# Fitting an antibody to a small helical protein

The surface our binder covers is a patch of helices and loops, rich in charged side chains, with a few hydrophobic ones among them. It belongs to a DNA-binding protein from Alphaproteobacteria, and the binder is an antibody Fv. Every structure and effect described here is computed, not measured.

Target: MDIRDIFAQNIRRVRRQRGVSQEELASLANIDRTYVSALERSVYSASLDVVASIAKALDVEPHELLLKSRRN

Starting binder: VH: QVQLQQPGAELVKPGTSMKLSCKASGYILTMPWLHWVKQRPGQGLEWIGMILTDIGFAKYNENFKSKATLTVDKSSSTAYMQFSSLTSEDSAVYYCVRMNLSLFDVYKSEAYWGQGTTLTVSS VL: DIVLTQSPASLAVSLGQRATISCRASESLEENDDNNLHWYQQKPGQPPKLLIFRASYRASGIPVRFSGSGSRTDFTLTINPVEADDVATYYCHQTFQLPYTFGSGTKLEIK

Structure prediction before any mutation:
């Protein structure tokens, strides 16, 4: 499983748990909503700064967004 | 060391508005989310909502959107829940809670609860 | 909203015996082998105290006689052996999705 797929899955999972829309996440992380959408579709490779900004907005540690689920 | 400080009790009249405070001490208020929970006597616990303490972005339980407004004052490390118009149904204990919501157990999940404010709305 | 149904509403257990408390969720709380279901203990006049998080992990400082199990929709808190200090109300709590919700509580008494 590609690291971009892992990141996308973890963003979607945590956003759902927090009730945060893509638009809200983009605002909180100070990035464009279309970029959030592209990250969740595994289209782009996020920089470490973007990973950190998303993790902060979702209140998780940055590394947790990169951890692979055993059931994938 | 105590992390979240709340007043013990508040007595108010119906129809008034007020703020309940939750002051962080011994630990600087940063992200994460700070949560508020209601408990009426003899009843269970209800989640009211949560606020990102760094920028004041809030999410609410739909049942509380018209009753409560969550804010934060970063300079005093104090979070607030403001009621717009109190009724006797608002009489309850109100907790502020810091929950560490981890995806995995590499870092322990912890919950720190304030001692709660007993709000009594009585004429 | 996810409804958490606890059973029994109350139970009385002799000192030294096993207490078993059930929590059933109206929807699965499982995602990627993680179950966002937690257990709290609350004594009168005190805030809830975290016992178990993510179904089966014991919070810091919690005695090994408290354990949690289950997945998806069916979860169990086990207290074995029951001690006098365990008289309290126990709540399950889900953080799987908003709004976060709590079970209705189970009051444990000593027989």
């Amino acid at each position: 499983m590609d690291i971009r797929d892992i990141f996308a899955q973890n963003i979607r999972r945590v956003r759902r748990q927090r009730g945060v829309s893509q638009e809200e996440l983009a605002s909180l992380a100070n990035i464009d909503r279309t970029y959030v959408s592209a990250l969740e579709r595994s289209v782009y490779s996020a920089s470490l700064d973007v990973v950190a900004s998303i993790a902060k907005a979702l209140d998780v540690e940055p590394h947790e967004l990169l951890l692979k689920s055993r059931r994938n | 060391q105590v992390q979240l400080q709340q007043p013990g009790a508040e007595l108010v009249k119906p129809g008034t508005s007020m703020k309940l405070s939750c002051k962080a001490s011994g630990y600087i208020l940063t992200m994460p989310w700070l949560h508020w929970v209601k408990q009426r006597p003899g009843q269970g616990l209800e989640w009211i909502g949560m606020i990102l303490t760094d920028i004041g972005f809030a999410k609410y339980n739909e049942n509380f959107k018209s009753k409560a407004t969550l804010t934060v004052d970063k300079s005093s490390s104090t979070a607030y829940m403001q009621f717009s118009s109190l009724t006797s149904e608002d009489s309850a204990v109100y907790y502020c809670v810091r929950m560490n919501l981890s995806l995995f157990d590499v870092y322990k999940s912890e919950a720190y609860w304030g001692q709660g404010t007993t709000l009594t709305v009585s004429s | 909203d996810i409804v958490l149904t606890q059973s029994p509403a109350s139970l009385a257990v002799s000192l030294g015996q096993r207490a078993t408390i059930s929590c059933r969720a109206s929807e699965s709380l499982e995602e990627n082998d993680d179950n966002n279901l937690h257990w709290y203990q609350q004594k009168p006049g005190q805030p809830p105290k975290l016992l178990i998080f993510r179904a089966s992990y014991r919070a810091s400082g919690i005695p090994v006689r408290f354990s949690g199990s289950g997945s998806r929709t069916d979860f169990t808190l086990t207290i074995n052996p029951v001690e006098a200090d365990d008289v309290a109300t126990y709540y399950c709590h889900q953080t799987f999705q908003l709004p976060y919700t709590f079970g209705s509580g189970t009051k444990l008494e000593i027989k």

Binder residues carry H: or L: for the heavy or light chain, and target residues have no prefix. Numbering runs sequentially along each chain. Each variant is compared with the parent sequence, meaning the best design so far.

## 1. H:L103I

Q: Is the H:L103I variant predicted to be a stronger or weaker binder than the parent sequence?

A: Neither, about on par, so the parent sequence stays. In CDR-H3, H:Leu103 rests against Arg13, Val14 and Glu64, and its backbone hydrogen-bonds to Glu64. Isoleucine keeps only Arg13. Neighbouring H:Phe104 loses its own bond to Glu64 but gains contact with Arg13, which may compensate.

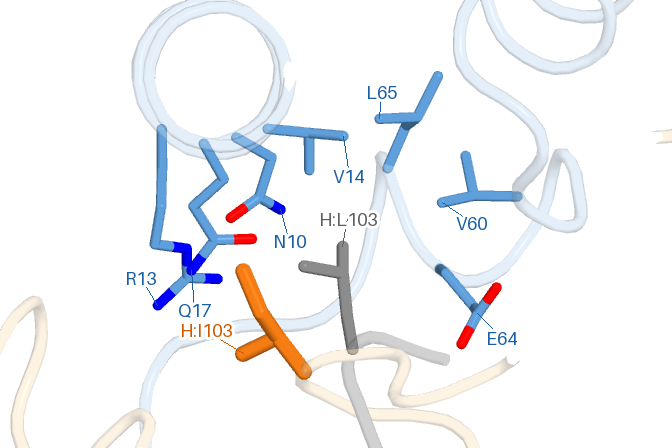
H:L103I near Arg13, Val14 and Glu64, with the old side chain gray, the new one orange and target residues blue. Dashes in these pictures mark polar contacts in a single prediction; the discussion ignores those that don't recur across predictions.

## 2. H:Y107Q, L:D34W, L:F96R

Q: Is H:Y107Q with L:D34W and L:F96R predicted to be better, worse or a tie?

A: Worse, and the model cannot place the binder reliably. H:Tyr107 has no steady contact to lose, but L:Asp34 in CDR-L1 forms a salt bridge with Arg13, and L:Phe96 in CDR-L3 lies against Arg16. Removing an acid and adding a base near these arginines plausibly hurts, though no single swap can be blamed.

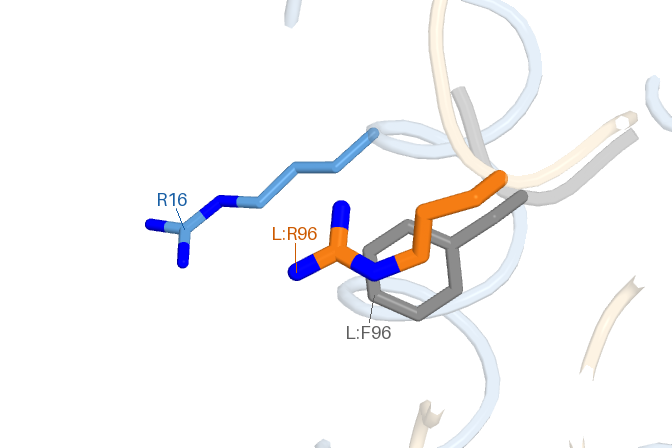
L:F96R beside Arg16.

## 3. H:S102G, H:Y107A, L:E31K

Q: What do H:S102G, H:Y107A and L:E31K do to the modelled interaction?

A: They loosen it greatly, leaving no trustworthy pose. Glycine removes the hydroxyl with which H:Ser102 bonds to Glu64, while alanine replaces a tyrosine without steady contacts. L:Glu31 touches Arg13 and pairs with Arg16, so lysine there may be repelled. The effects cannot be separated.

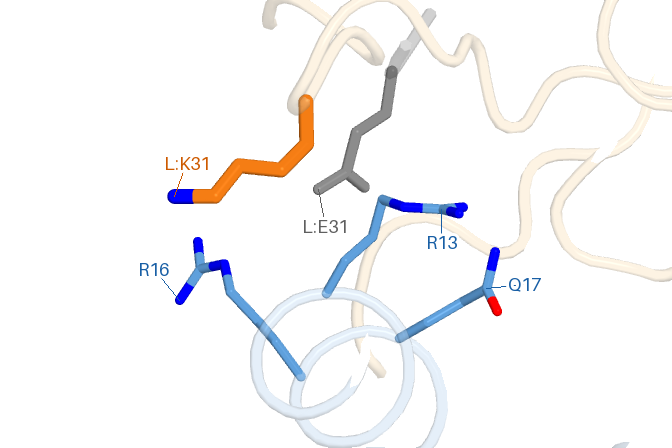
L:E31K with Arg13, Arg16 and Gln17.

## 4. L:N36A

Q: Is L:N36A a predicted help, a hindrance or neither?

A: A large help, and this variant becomes the parent sequence. Both asparagine and alanine merely graze Gln17 from CDR-L1, and the changes appear in CDR-H3. H:Asn100 gains hydrogen bonds to Arg18 and the Asp59 backbone, and the H:Ser102 backbone bonds to Arg13. Meanwhile H:Ser102 and H:Leu103 give up their bonds to Glu64. The smaller side chain may let the neighbouring loop settle differently.

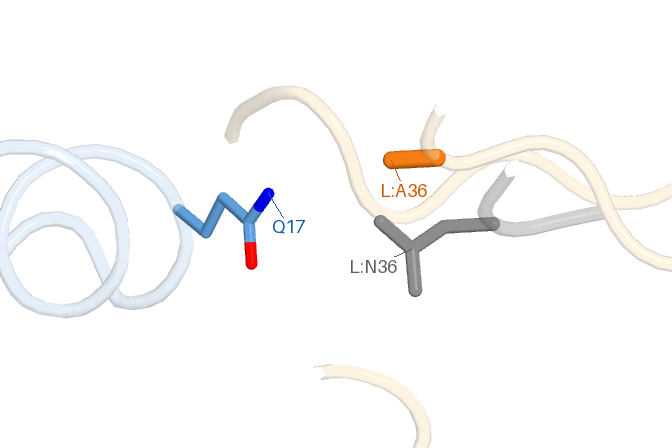
L:N36A near Gln17.

## 5. H:F104I, L:D34L, L:F96Y

Q: Is the binder expected to bind better with H:F104I, L:D34L and L:F96Y?

A: No, far worse. H:Phe104 spreads over Arg13, Leu67, Lys68 and Ser69, whereas isoleucine touches Val14 and Glu64 instead. L:Leu34 cannot keep the salt bridge to Arg13, though L:Tyr96 still holds Arg16. The lost ring and lost charge are both suspects, and new bonds to Gln17 and Arg13 evidently do not make up the deficit.

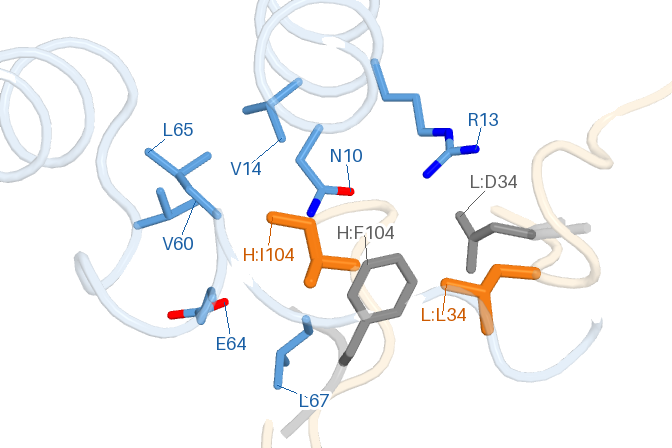
H:F104I and L:D34L, with target residues including Arg13, Val14, Glu64 and Leu67.

## 6. L:T95N

Q: How does L:T95N affect the predicted bound state?

A: It is strongly destabilised. This CDR-L3 position only brushes Gln17 with either side chain, so direct contacts explain little. However, H:Asn100 and H:Ser102 lose the bonds gained with L:N36A, and H:Ser102 returns to Glu64. The threonine may support CDR-H3 indirectly.

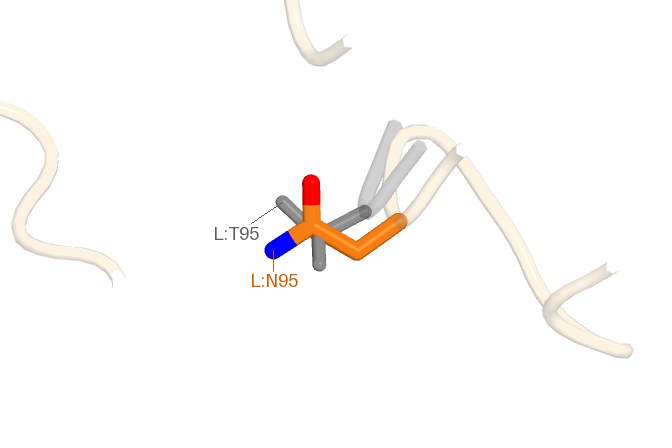
L:T95N, with no target residue close enough to draw.

## 7. H:D105Y

Q: Does H:D105Y make a stronger or weaker binder in the prediction?

A: Weaker. H:Asp105 sits near the like charge of Glu64, so removing it might seem attractive, but its backbone also bonds to that residue. Tyrosine finds no lasting contact, and the H:Asn100 and H:Ser102 bonds gained with L:N36A disappear. The loop's shape may matter more than the repulsion.

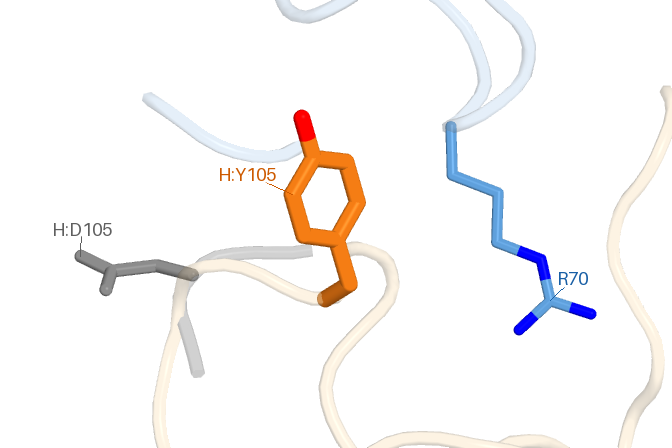
H:D105Y near Arg70, with the old binder laid onto the new pose.

## 8. L:F96L

Q: Better, worse or a tie: what is the prediction for L:F96L?

A: Far worse. L:Phe96 lies against Arg16 and bonds to it through the backbone, while leucine hardly reaches Arg16 or Gln17. H:Asn100 also loses its bonds to Arg18 and Asp59. A flat aromatic face suits an arginine, and hydrophobicity alone seems a poor substitute.

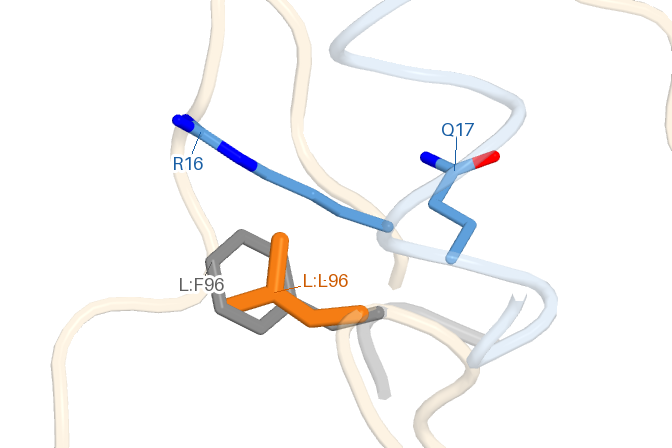
L:F96L with Arg16 and Gln17.

## 9. H:N100R

Q: What is H:N100R predicted to do to the interaction?

A: It tightens it, and the swap is carried forward. Arginine gives up the asparagine's bond to Arg18 but keeps the one to the Asp59 backbone. It also lies along Asp59 and Val60 and forms salt bridges with Asp59, Glu61 and Glu64. A long, positive side chain appears well matched to this acidic cluster.

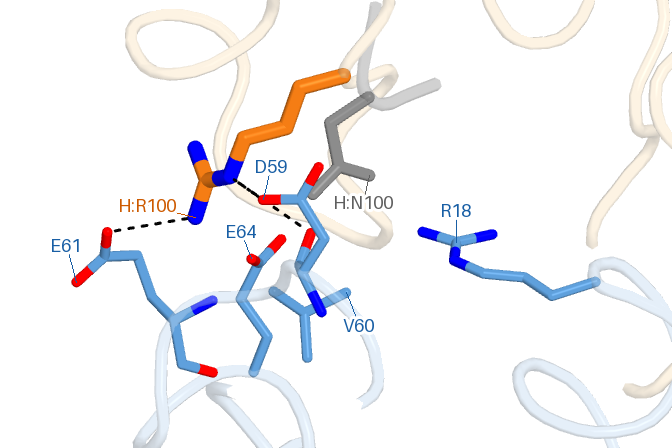
H:N100R among Arg18, Asp59, Val60, Glu61 and Glu64.

## 10. H:W33I

Q: Does H:W33I help or hinder predicted binding, or neither?

A: It hinders. In CDR-H1, H:Trp33 rests on Asp59 and hydrogen-bonds to the Ala57 backbone. Isoleucine keeps the Asp59 contact but has no side-chain donor. H:Phe57 also leaves Leu28, and H:Arg100 loses its bridge to Glu64. In this setting, those losses probably account for the decline.

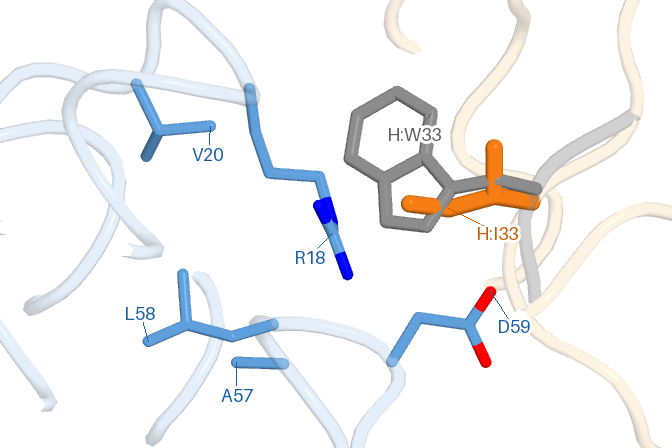
H:W33I near Ala57, Leu58 and Asp59.

## 11. H:Y107V

Q: Is binding predicted to improve with H:Y107V?

A: No, it is about the same, and the swap is not kept. Where tyrosine has no steady contact, valine nestles against Glu61, His63 and Glu64. But H:Arg100 stops packing against Asp59, and L:Arg54 comes near the like charge of Arg13. Gains and costs may cancel.

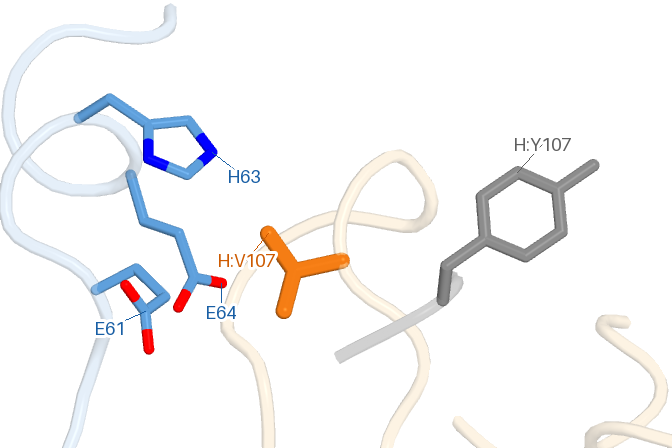
H:Y107V by Glu61, His63 and Glu64, with the old binder laid onto the new pose.

## 12. H:D105Y, L:F96Y, L:L98Y

Q: What happens to the modelled bound state with H:D105Y, L:F96Y and L:L98Y?

A: It is greatly destabilised. H:Tyr105 loses the aspartate's faint touch on His63 and Glu64. L:Tyr96 slips from Arg16, although it held on in variant 5, while L:Tyr98 keeps the leucine's contacts with Arg18 and Gly19. H:D105Y hurt an earlier parent sequence by itself, but its share here is unknown.

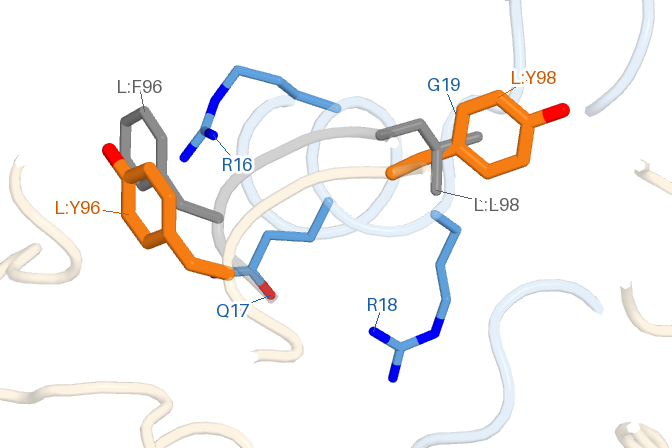
L:L98Y and L:F96Y along Arg16, Gln17, Arg18 and Gly19.

## 13. H:K59Q

Q: Should we expect a stronger or weaker binder from H:K59Q?

A: The prediction is weaker. H:Lys59 in CDR-H2 bonds to the Gly19 backbone and forms a salt bridge with Glu24. Glutamine bonds to the backbones of Arg18 and Gly19 but loses the bridge, suggesting that the charge is what counts.

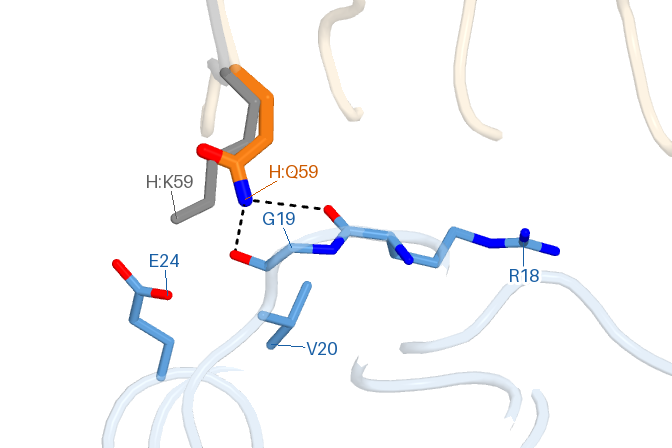
H:K59Q with Arg18, Gly19 and Glu24.

## 14. H:R98Y

Q: Does H:R98Y come out better, worse or tied in the model?

A: Worse. H:Arg98, at the base of CDR-H3, pairs with Asp59, whereas tyrosine makes no stable contact. H:Arg100 also loses its packing on Asp59 and Val60 and its bridge to Glu64. The two arginines may work together on the acidic cluster.

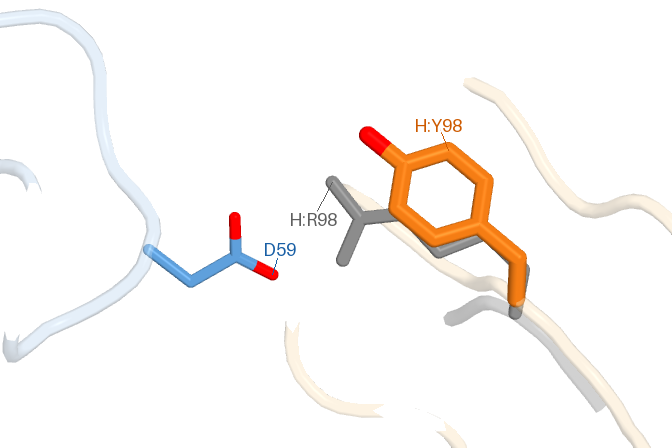
H:R98Y beside Asp59.

## 15. H:W33I, H:I55K, H:Y107V

Q: What do H:W33I, H:I55K and H:Y107V together do to the predicted interaction?

A: They tighten it, and all three are kept. H:Ile33 retains Asp59 without the bond to Ala57, H:Lys55 in CDR-H2 touches Leu28 as isoleucine did, and H:Val107 meets Glu61, His63 and Glu64. H:Pro32 gains Lys56 and H:Phe57 gains Ser27, while H:Arg100 loses some packing. Alone, H:W33I was worse and H:Y107V tied. H:I55K is never tested alone, so the gain could come from it or from the combination, and the contacts do not settle which.

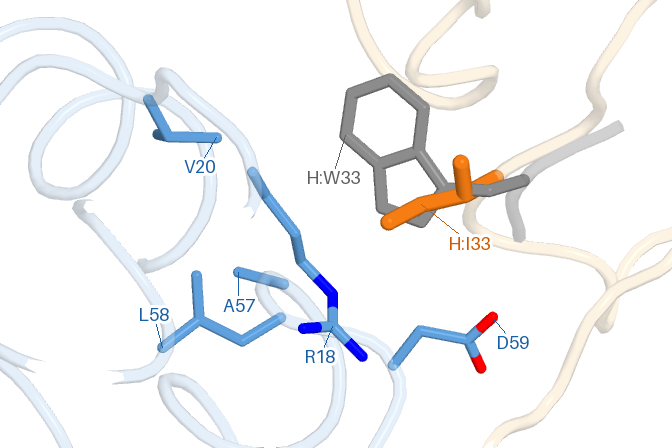
H:W33I near Arg18, Ala57 and Asp59.

## What the target wants

The best design is variant 15, carrying L:N36A, H:N100R, H:W33I, H:I55K and H:Y107V. It is predicted to bind far better than the start, with a confidently modelled interface.

Final binder: VH: QVQLQQPGAELVKPGTSMKLSCKASGYILTMPILHWVKQRPGQGLEWIGMILTDKGFAKYNENFKSKATLTVDKSSSTAYMQFSSLTSEDSAVYYCVRMRLSLFDVVKSEAYWGQGTTLTVSS VL: DIVLTQSPASLAVSLGQRATISCRASESLEENDDNALHWYQQKPGQPPKLLIFRASYRASGIPVRFSGSGSRTDFTLTINPVEADDVATYYCHQTFQLPYTFGSGTKLEIK

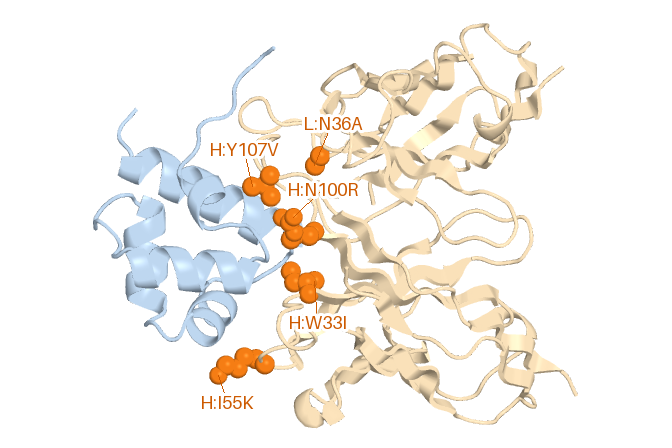
The final complex, with the target pale blue, the binder pale orange and side chains that differ from the start as orange spheres.

The predictions favor positive side chains facing the target's acids: H:Arg98 at Asp59, H:Lys59 at Glu24, and H:Arg100, which meets the Asp59, Glu61 and Glu64 cluster when introduced, though its contacts are less evident in the final model. The light chain offers acids in return, with L:Glu31 at Arg16, L:Asp33 at Arg71 and L:Asp34 at Arg13, although none is tested alone.

They also favor phenylalanine at L:96 against Arg16. Hydrophobic H:Leu103 and H:Phe104 cover Val14, Glu64 and Leu67, with isoleucine tolerated at H:103. At the margin of the interface, small L:Ala36 and the original L:Thr95 are preferred, apparently for their influence on CDR-H3.

The predictions argue against breaking those salt bridges, putting leucine at L:96 or tyrosine at H:105, and removing H:Trp33 without the accompanying swaps.